Changing a nanobody against a Burkholderiales DUF7673 domain-containing protein

The target is a DUF7673 domain-containing protein from Burkholderiales: MATLTDKEIEALRRLIGHAKRDSGQSRRVADFLLAWWNAAQCGGFDFTSMWGCDEAIIEDMITVFAFIGRNNAYPDSLGFESDFVAIIHEWRPELEE

The starting binder is a nanobody, numbered sequentially like the target: QVQLVESGGGLVQPGGSLRLSCAASGFTFSIHDMSWVRQAPGEGFEWVSSIDPYGTVFDGDSAKGRFTTSRDDAKNTLYLQMSNLQPEDTGVYYCATTIGNPHRPYIRSWGQGTQVTVSS

Here is the predicted structure of the unmutated complex.
């Protein structure tokens, strides 16, 4: 059963928003999200990267990570494909060649 | 610019085999997920298989047990070894670069395709 709660949706939307910006925290959020979509292609997520993020971002990562751990669902199946393609454009432009 | 050129298609009898190749250039092949996609006459596209940069293969229902996908990063080449071909496998086979969910990949670039025809 792959349905996000309202809390999980809002956490994920906030993380997506951060990933679309151009900062050091933005890169860390993008790394987190893209490791969920396809780590072999986009790289894994170094857990200590959380230490470079604001507390609110870390809490949202924990919320989404708990969803990922409990559900076999990719973000494209949850309605976030276009957002994740945009994150690829910003942070993995070599994959758009 | 990305270029993908498929070859190895042809006419084969039921139960036969073909080996498709896809020559890739204009991008860093070794970091890309690569996929085979096919289209039967008058139908939509069907994902056949994907292979990630680690060499892990993800097969669609049509490939399971009959088709083998591989890559040679030194030669920038993707392969599809097809065996026990049936008339239902007839179609145009495309090589693609893909991103995202390896079980339902998002297609970035396509080749021109190679025709596979299976008939008695």
């Amino acid at each position: 059963m792959a349905t996000l709660t309202d809390k999980e949706i809002e956490a994920l939307r906030r993380l997506i928003g951060h990933a679309k910006r151009d900062s050091g925290q933005s890169r860390r959020v993008a790394d987190f999200l893209l490791a969920w979509w396809n780590a072999a292609q986009c790289g894994g997520f170094d857990f200590t990267s959380m230490w470079g993020c604001d507390e609110a971002i870390i809490e949202d990562m924990i919320t989404v990570f708990a969803f990922i751990g409990r559900n076999n669902a990719y973000p494209d199946s949850l309605g976030f494909e276009s957002d994740f393609v945009a994150i690829i454009h910003e942070w993995r432009p070599e994959l758009e060649e | 610019q990305v270029q993908l050129v498929e070859s190895g298609g042809g006419l084969v009898q039921p139960g036969g085999s073909l080996r498709l190749s896809c020559a890739a250039s204009g991008f860093t092949f070794s970091i890309h997920d690569m996929s085979w996609v096919r289209q039967a006459p008058g139908e939509g596209f069907e994902w056949v298989s994907s292979i990630d940069p680690y060499g892990t293969v993800f097969d669609g229902d049509s490939a399971k047990g009959r088709f083998t996908t591989s890559r040679d990063d030194a030669k920038n080449t993707l392969y599809l070894q097809m065996s026990n071909l049936q008339p239902e496998d007839t179609g145009v086979y495309y090589c693609a670069t893909t991103i995202g969910n390896p079980h339902r990949p998002y297609i970035r670039s396509w080749g021109q395709g190679t025709q596979v025809t299976v008939s008695s």

All structures and outcomes here are computed, and none has been measured experimentally.

1. What does p.Asp33Thr/p.Arg108Ile do to the starting design? The modelled interface improves, and this mutant becomes the running best. In CDR1, Asp33 hydrogen-bonded to the target's Asn38 and touched Gln41, whereas threonine hydrogen-bonds to Gln41. In CDR3, isoleucine still rests against the target's Glu96, without arginine's salt bridge. The binder's His32 also gains a hydrogen bond to the target's Glu94 backbone. Either change could be responsible, but the salt bridge appears dispensable.

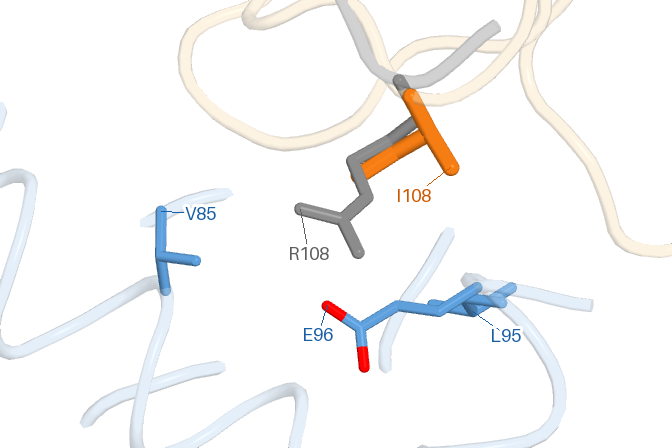
The p.Arg108Ile change beside the target's Val85, Leu95 and Glu96, with the old side chain gray, the new one orange and target residues blue. Only one of the repeated predictions is pictured each time, with dashes for its possible hydrogen bonds; the description keeps to bonds found in a majority of the models.

2. How does p.Tyr54Leu/p.Gly100Asp fare? It is predicted to be severely damaging and is dropped. Tyr54 in CDR2 lay against the target's Ala40, while the backbone of Gly100 in CDR3 hydrogen-bonded to the target's Asn38 and Gln41. The mutant cannot be placed reliably. One possibility is that such a close backbone approach leaves no room for a side chain.

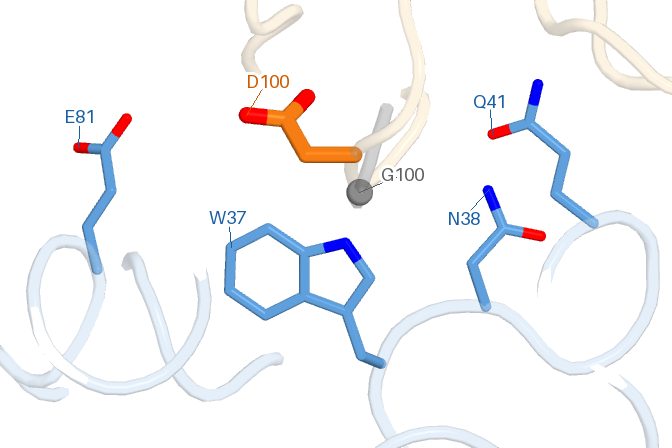
The p.Gly100Asp change with the target's Trp37, Asn38, Gln41 and Glu81.

3. What follows from p.Pro53Lys/p.Arg104Ala? This mutant outperforms the running best in silico and replaces it. Lysine in CDR2 only grazes the target's Ala40 and Gln41, where proline sat snugly, and the binder's Asp52 loses contact with Ala40. In CDR3, Arg104 began with a salt bridge to the target's Asp76 but was already scarcely touching it, as is alanine. The contacts do not explain the gain.

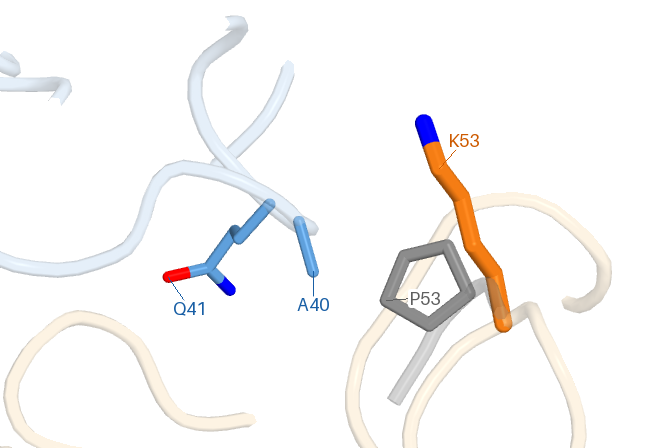
The p.Pro53Lys change beside the target's Ala40 and Gln41.

4. How does CDR3 respond to p.Thr98Arg/p.Ile99Val/p.Tyr106Leu? Predicted binding is sharply reduced, so the running best stays. Thr98 made a backbone hydrogen bond to the target's Gln41, Ile99 nestled against its Trp37, Gln41 and Ile88, and Tyr106 covered its Glu81 and Val85. No dependable binding arrangement emerges. Crowding from arginine or lost packing from the smaller side chains could be at fault.

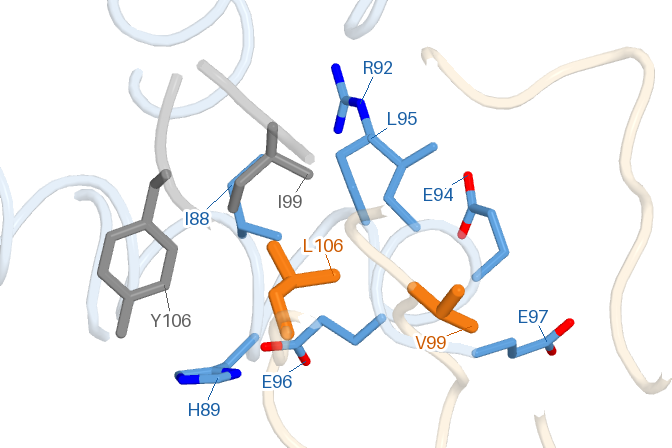
The p.Ile99Val/p.Tyr106Leu changes laid onto the earlier design's pose, with target residues including Ile88, Leu95 and Glu96.

5. What happens with p.Tyr106His/p.Ser109Trp in CDR3? The mutant underperforms in silico and is set aside. Histidine keeps tyrosine's contacts with the target's Glu81 and Val85 and adds a hydrogen bond to Glu81. Tryptophan leans on the target's Glu97, which serine hardly reached, and hydrogen-bonds to the Glu96 backbone. These added contacts leave the decline unexplained.

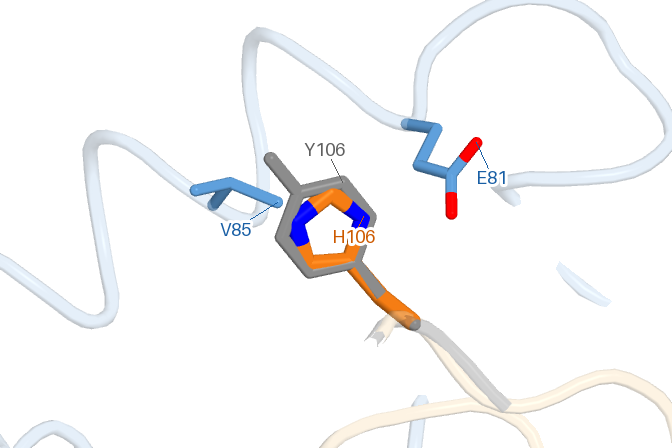
The p.Tyr106His change beside the target's Glu81 and Val85.

6. Where does p.Ile31Glu/p.His32Tyr/p.Pro102Arg lead? The modelled interface deteriorates badly, and the changes are discarded. The nanobody sits differently: in CDR1, position 31 moves from brushing the target's Leu95 to brushing Ala40, and Tyr32 meets Ala40 and Gln41 in place of histidine's bond to the Glu94 backbone. In CDR3, Pro102 rested on the target's Tyr74, while arginine touches Ser77 and makes a backbone hydrogen bond to Asp76. The new contacts apparently cannot compensate for the old arrangement.

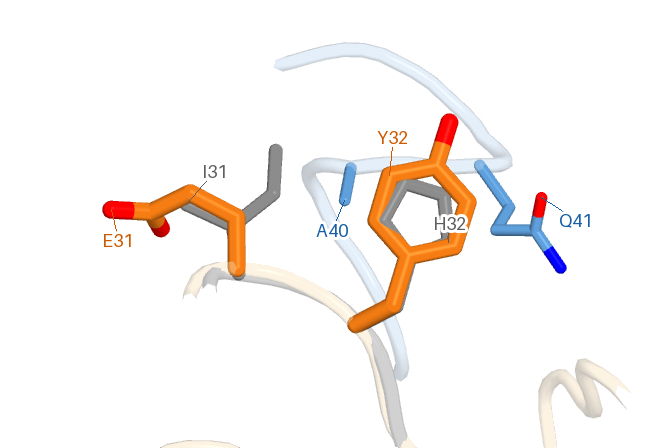
The p.Ile31Glu/p.His32Tyr changes near the target's Ala40 and Gln41, with the old binder laid onto the new pose.

7. What is the effect of p.Thr33Ser/p.Ile99Leu/p.Asn101Ser? It is predicted to weaken binding greatly and is not kept. Ser33 lacks threonine's hydrogen bond to the target's Gln41. Leu99 retains the target's Ile88 but trades Trp37 and Gln41 for Leu95. In CDR3, Ser101 keeps asparagine's Tyr74 contact and Asp76 hydrogen bond on the target, but no longer packs against Asp76. The binder's His32 and His103 also lose their holds on the target's Glu94 and Tyr74, respectively. Even conservative changes seem able to loosen this fit.

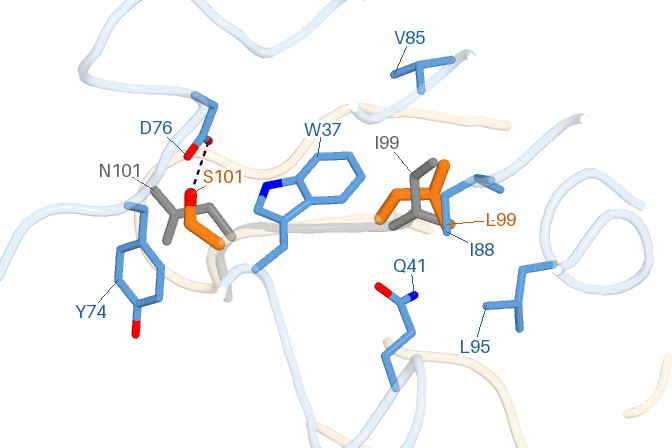
The p.Ile99Leu/p.Asn101Ser changes among target residues including Trp37, Tyr74, Asp76 and Ile88.

8. What comes of p.Thr98Ser/p.Gly100Phe? The pair underperforms heavily in silico, leaving the running best in place. Both original residues hydrogen-bonded through their backbones to the target's Gln41, and Gly100 to Asn38 as well. The mutant's position on the target is uncertain. A bulky ring replacing glycine is the likelier cause, though it is not tested alone.

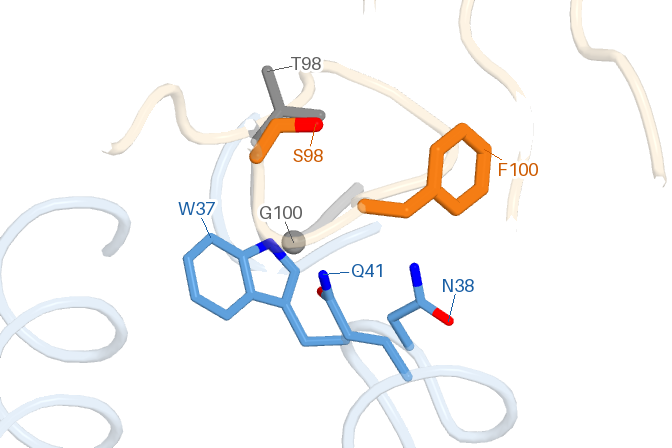
The p.Thr98Ser/p.Gly100Phe changes laid onto the earlier design's pose, by the target's Trp37, Asn38 and Gln41.

9. How does p.Phe27Arg/p.Tyr106Arg/p.Ser109Lys compare? Predicted binding is improved, and all three changes enter the running best. Arg106 forms a salt bridge with the target's Glu81 while preserving tyrosine's contact with Val85. Lys109 lies along the target's Glu97, which serine only skimmed. In CDR1, Phe27 also skimmed Glu97, and arginine finds no lasting partner. Positive charge plausibly suits this acidic surface, outweighing the loss of the bond from the binder's His32 to the target's Glu94.

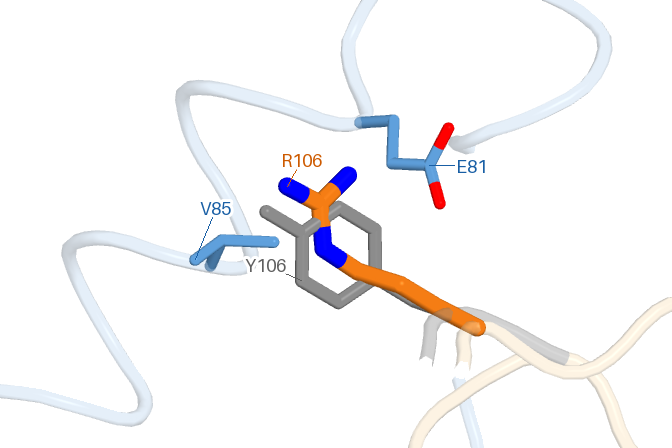
The p.Tyr106Arg change beside the target's Glu81 and Val85.

10. What does p.Ile31Thr/p.Ile108Met bring? The modelled interface deteriorates, so both isoleucines stay. Ile31 was now resting against the target's Glu94, whereas threonine merely brushes Leu95, and the binder's His32 loses its own Leu95 contact. Methionine meets the target's Glu96 as Ile108 did. This suggests that looser CDR1 packing is the cost.

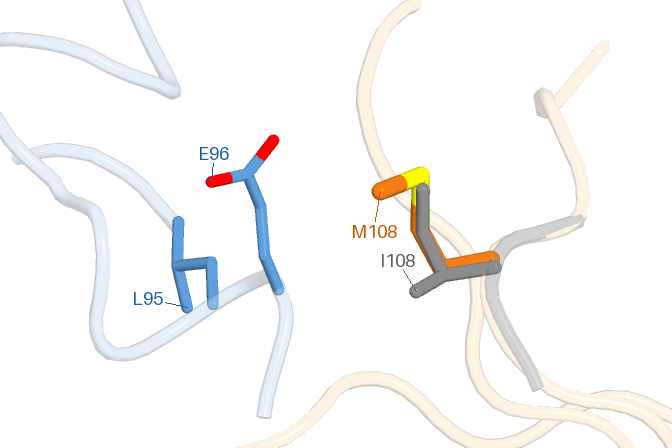
The p.Ile108Met change beside the target's Leu95 and Glu96.

11. What about p.Lys53Pro/p.Asn101Ser? Predicted binding falls steeply, and neither change is retained. The restored proline regains the target's Ala40 and Gln41, and the binder's Asp52 returns to Ala40. Ser101 again keeps the hydrogen bond to the target's Asp76 without asparagine's packing there. Nearby, the binder's Ile99 loses Trp37, its Gly100 loses the bond to Gln41, and its His103 loses Tyr74. The resemblance to mutant 7 suggests that Asn101 supports the surrounding loop.

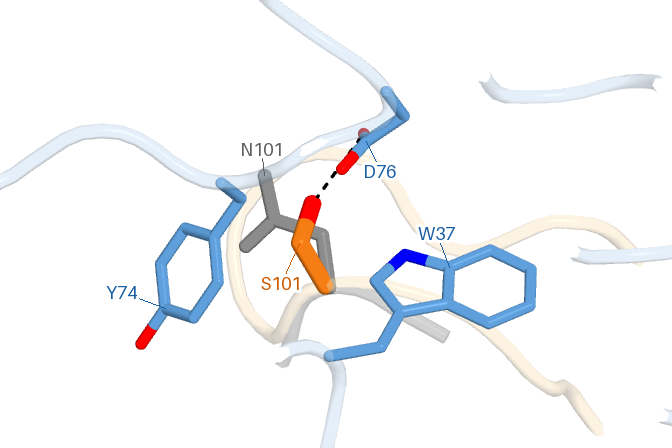
The p.Asn101Ser change with the target's Trp37, Tyr74 and Asp76.

12. How does p.Asn101Lys/p.Lys109Asn perform? It is predicted to be strongly damaging and is rejected. Lys101 still touches the target's Tyr74 and Asp76, but loses asparagine's hydrogen bond and forms no salt bridge. Asn109 swaps lysine's packing against the target's Glu97 for a hydrogen bond to that residue's backbone. Placing positive charge near an acid seems insufficient without suitable geometry.

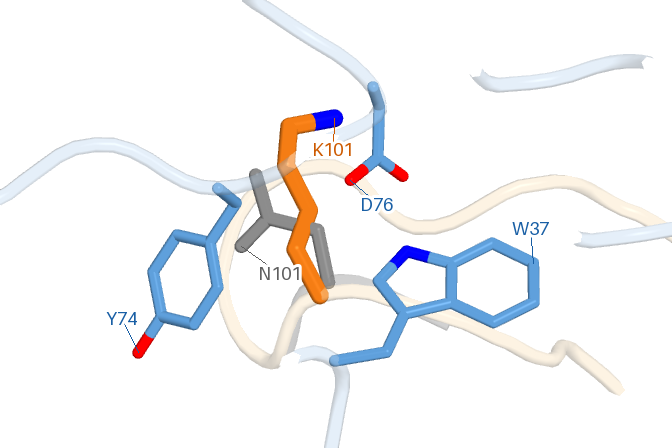
The p.Asn101Lys change with the target's Trp37, Tyr74 and Asp76.

13. What results from p.Thr98Ala/p.Arg106Asn? The pair is predicted to weaken binding, and the running best stands. Alanine preserves threonine's backbone hydrogen bond to the target's Gln41. The shorter, neutral Asn106 hydrogen-bonds to the target's Glu81 but gives up arginine's salt bridge and Val85 contact, making it the more apparent source of the loss.

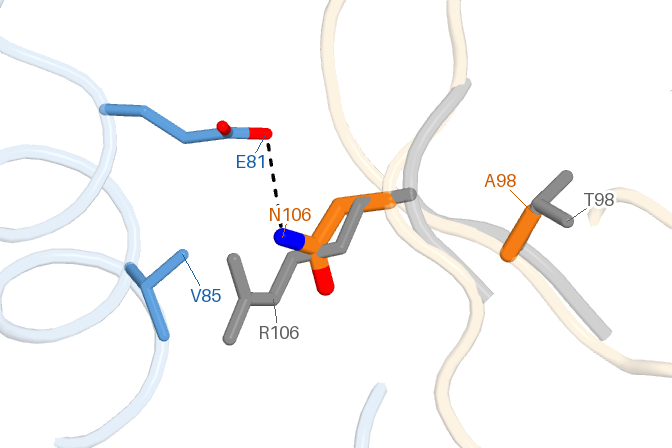
The p.Thr98Ala/p.Arg106Asn changes, with the target's Glu81 and Val85.

14. How does the interface respond to p.Ile31His/p.Pro102Met? Predicted binding is greatly reduced, and the mutant is dropped. His31 gives up isoleucine's contact with the target's Glu94 and scarcely reaches Leu95. Met102 touches the target's Asn38 instead of proline's partner, Tyr74. The binder's His32 and His103 also come away from Leu95 and Tyr74, respectively. Proline's rigid ring may help hold CDR3 in shape.

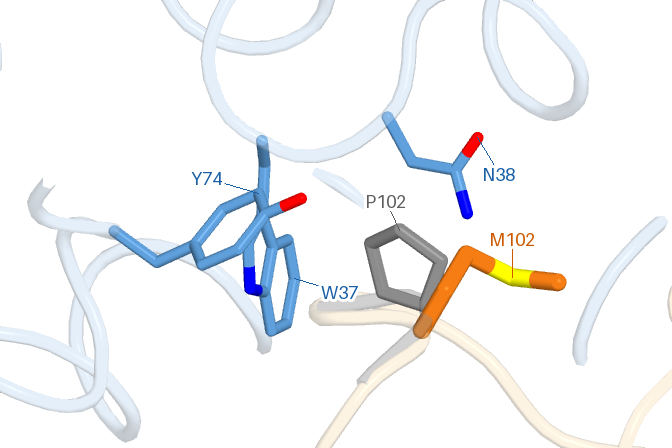
The p.Pro102Met change with the target's Trp37, Asn38 and Tyr74.

15. What does p.Thr33Tyr/p.Lys53Trp/p.Gly100Ile do? It underperforms by a wide margin in silico and goes no further. Thr33 and the Gly100 backbone hydrogen-bonded to the target's Gln41, which Lys53 lightly touched. With all three enlarged, no trustworthy complex is predicted, perhaps because the space around the target's Gln41 is overfilled.

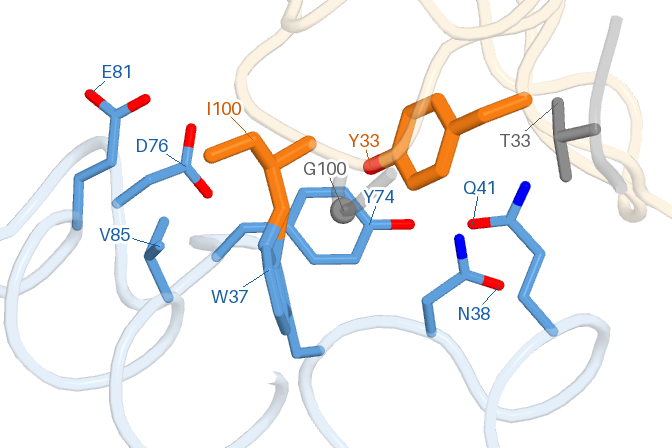
The p.Thr33Tyr/p.Gly100Ile changes with target residues including Trp37, Asn38 and Gln41.

16. How does p.Thr28Tyr/p.Asn101Phe/p.Arg106Asn turn out? The modelled interface deteriorates severely, so the running best remains. Thr28 in CDR1 only grazed the target's Glu97, but Asn101 hydrogen-bonded to its Asp76 and Arg106 paired with its Glu81. The mutant's placement is unreliable. Phenylalanine cannot supply that side-chain hydrogen bond, nor asparagine that charge, so both losses may contribute.

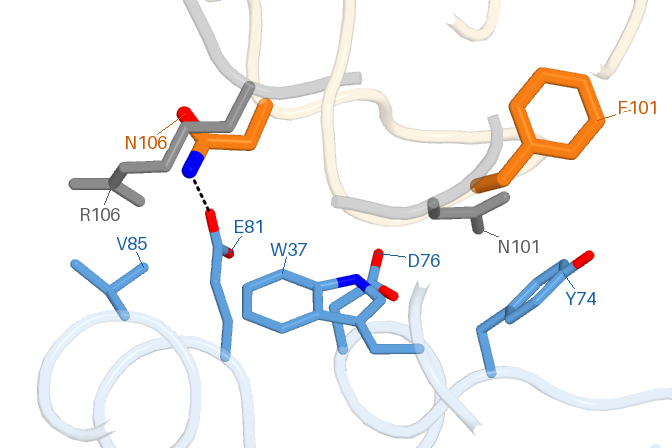
The p.Asn101Phe/p.Arg106Asn changes with target residues including Tyr74, Asp76, Glu81 and Val85.

17. What is the outcome of p.Thr98Arg/p.Gly100Pro/p.Pro102Val? These changes are predicted to be highly damaging and are not adopted. The backbones of Thr98 and Gly100 engaged the target's Gln41, and Pro102 met its Tyr74. No convincing arrangement is found. Proline at position 100 has no backbone NH and restricts the loop, which could disrupt its hydrogen bonding.

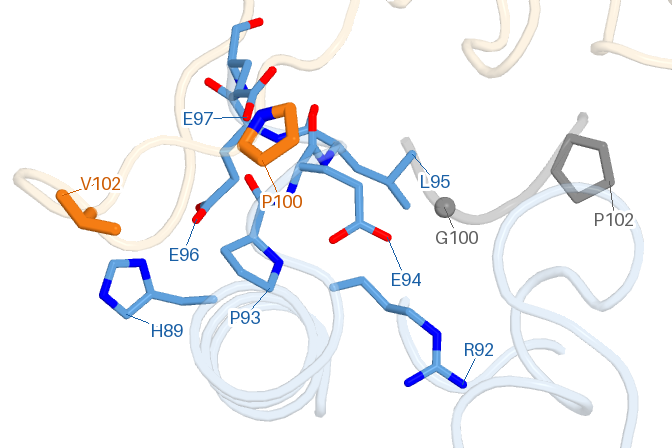
The p.Gly100Pro/p.Pro102Val changes laid onto the earlier design's pose, with target residues including Glu94, Leu95 and Glu96.

The overall best is mutant 9, which also carries the changes from mutants 1 and 3. It far outperforms the starting design in silico, and its interface is predicted with confidence.

Its sequence is: QVQLVESGGGLVQPGGSLRLSCAASGRTFSIHTMSWVRQAPGEGFEWVSSIDKYGTVFDGDSAKGRFTTSRDDAKNTLYLQMSNLQPEDTGVYYCATTIGNPHAPRIIKWGQGTQVTVSS

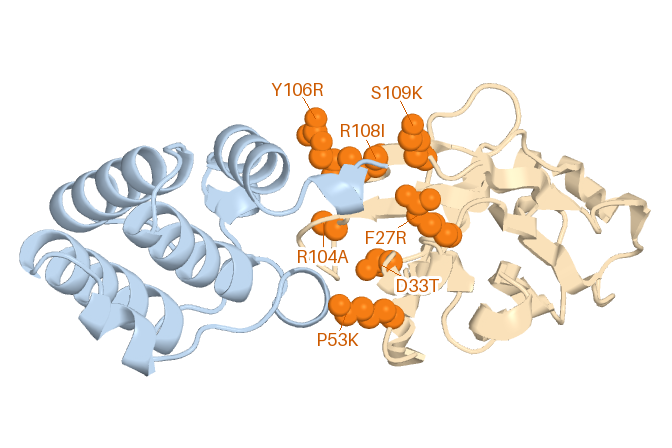
The whole final complex, with the target pale blue, the binder pale orange and side chains that differ from the start as orange spheres.

What does this target want from a binder? Since changes always came in groups, preferences at single positions are inferences. The predictions favor an intact CDR3 core. That means a small residue such as Thr98 and a glycine at 100, both bonding through their backbones to the target's Gln41, with the glycine also reaching Asn38. Branched, hydrophobic Ile99 fits against the target's Trp37 and Ile88, compact, polar Asn101 bonds to its Asp76, and Pro102 and His103 rest on its Tyr74.

Around that core, the predictions favor long, positive side chains at binder positions 106 and 109, facing the target's Glu81 and Glu97, while isoleucine suffices at 108 against Glu96. They also favor Ile31 and His32 against the target's Glu94 and Leu95, a small hydrogen-bonding Thr33 at its Gln41, and Tyr54 on its Ala40. They argue against replacing Gly100, Asn101 or Pro102, crowding the target's Gln41, or accepting extra peripheral contacts at the expense of the central loop's fit.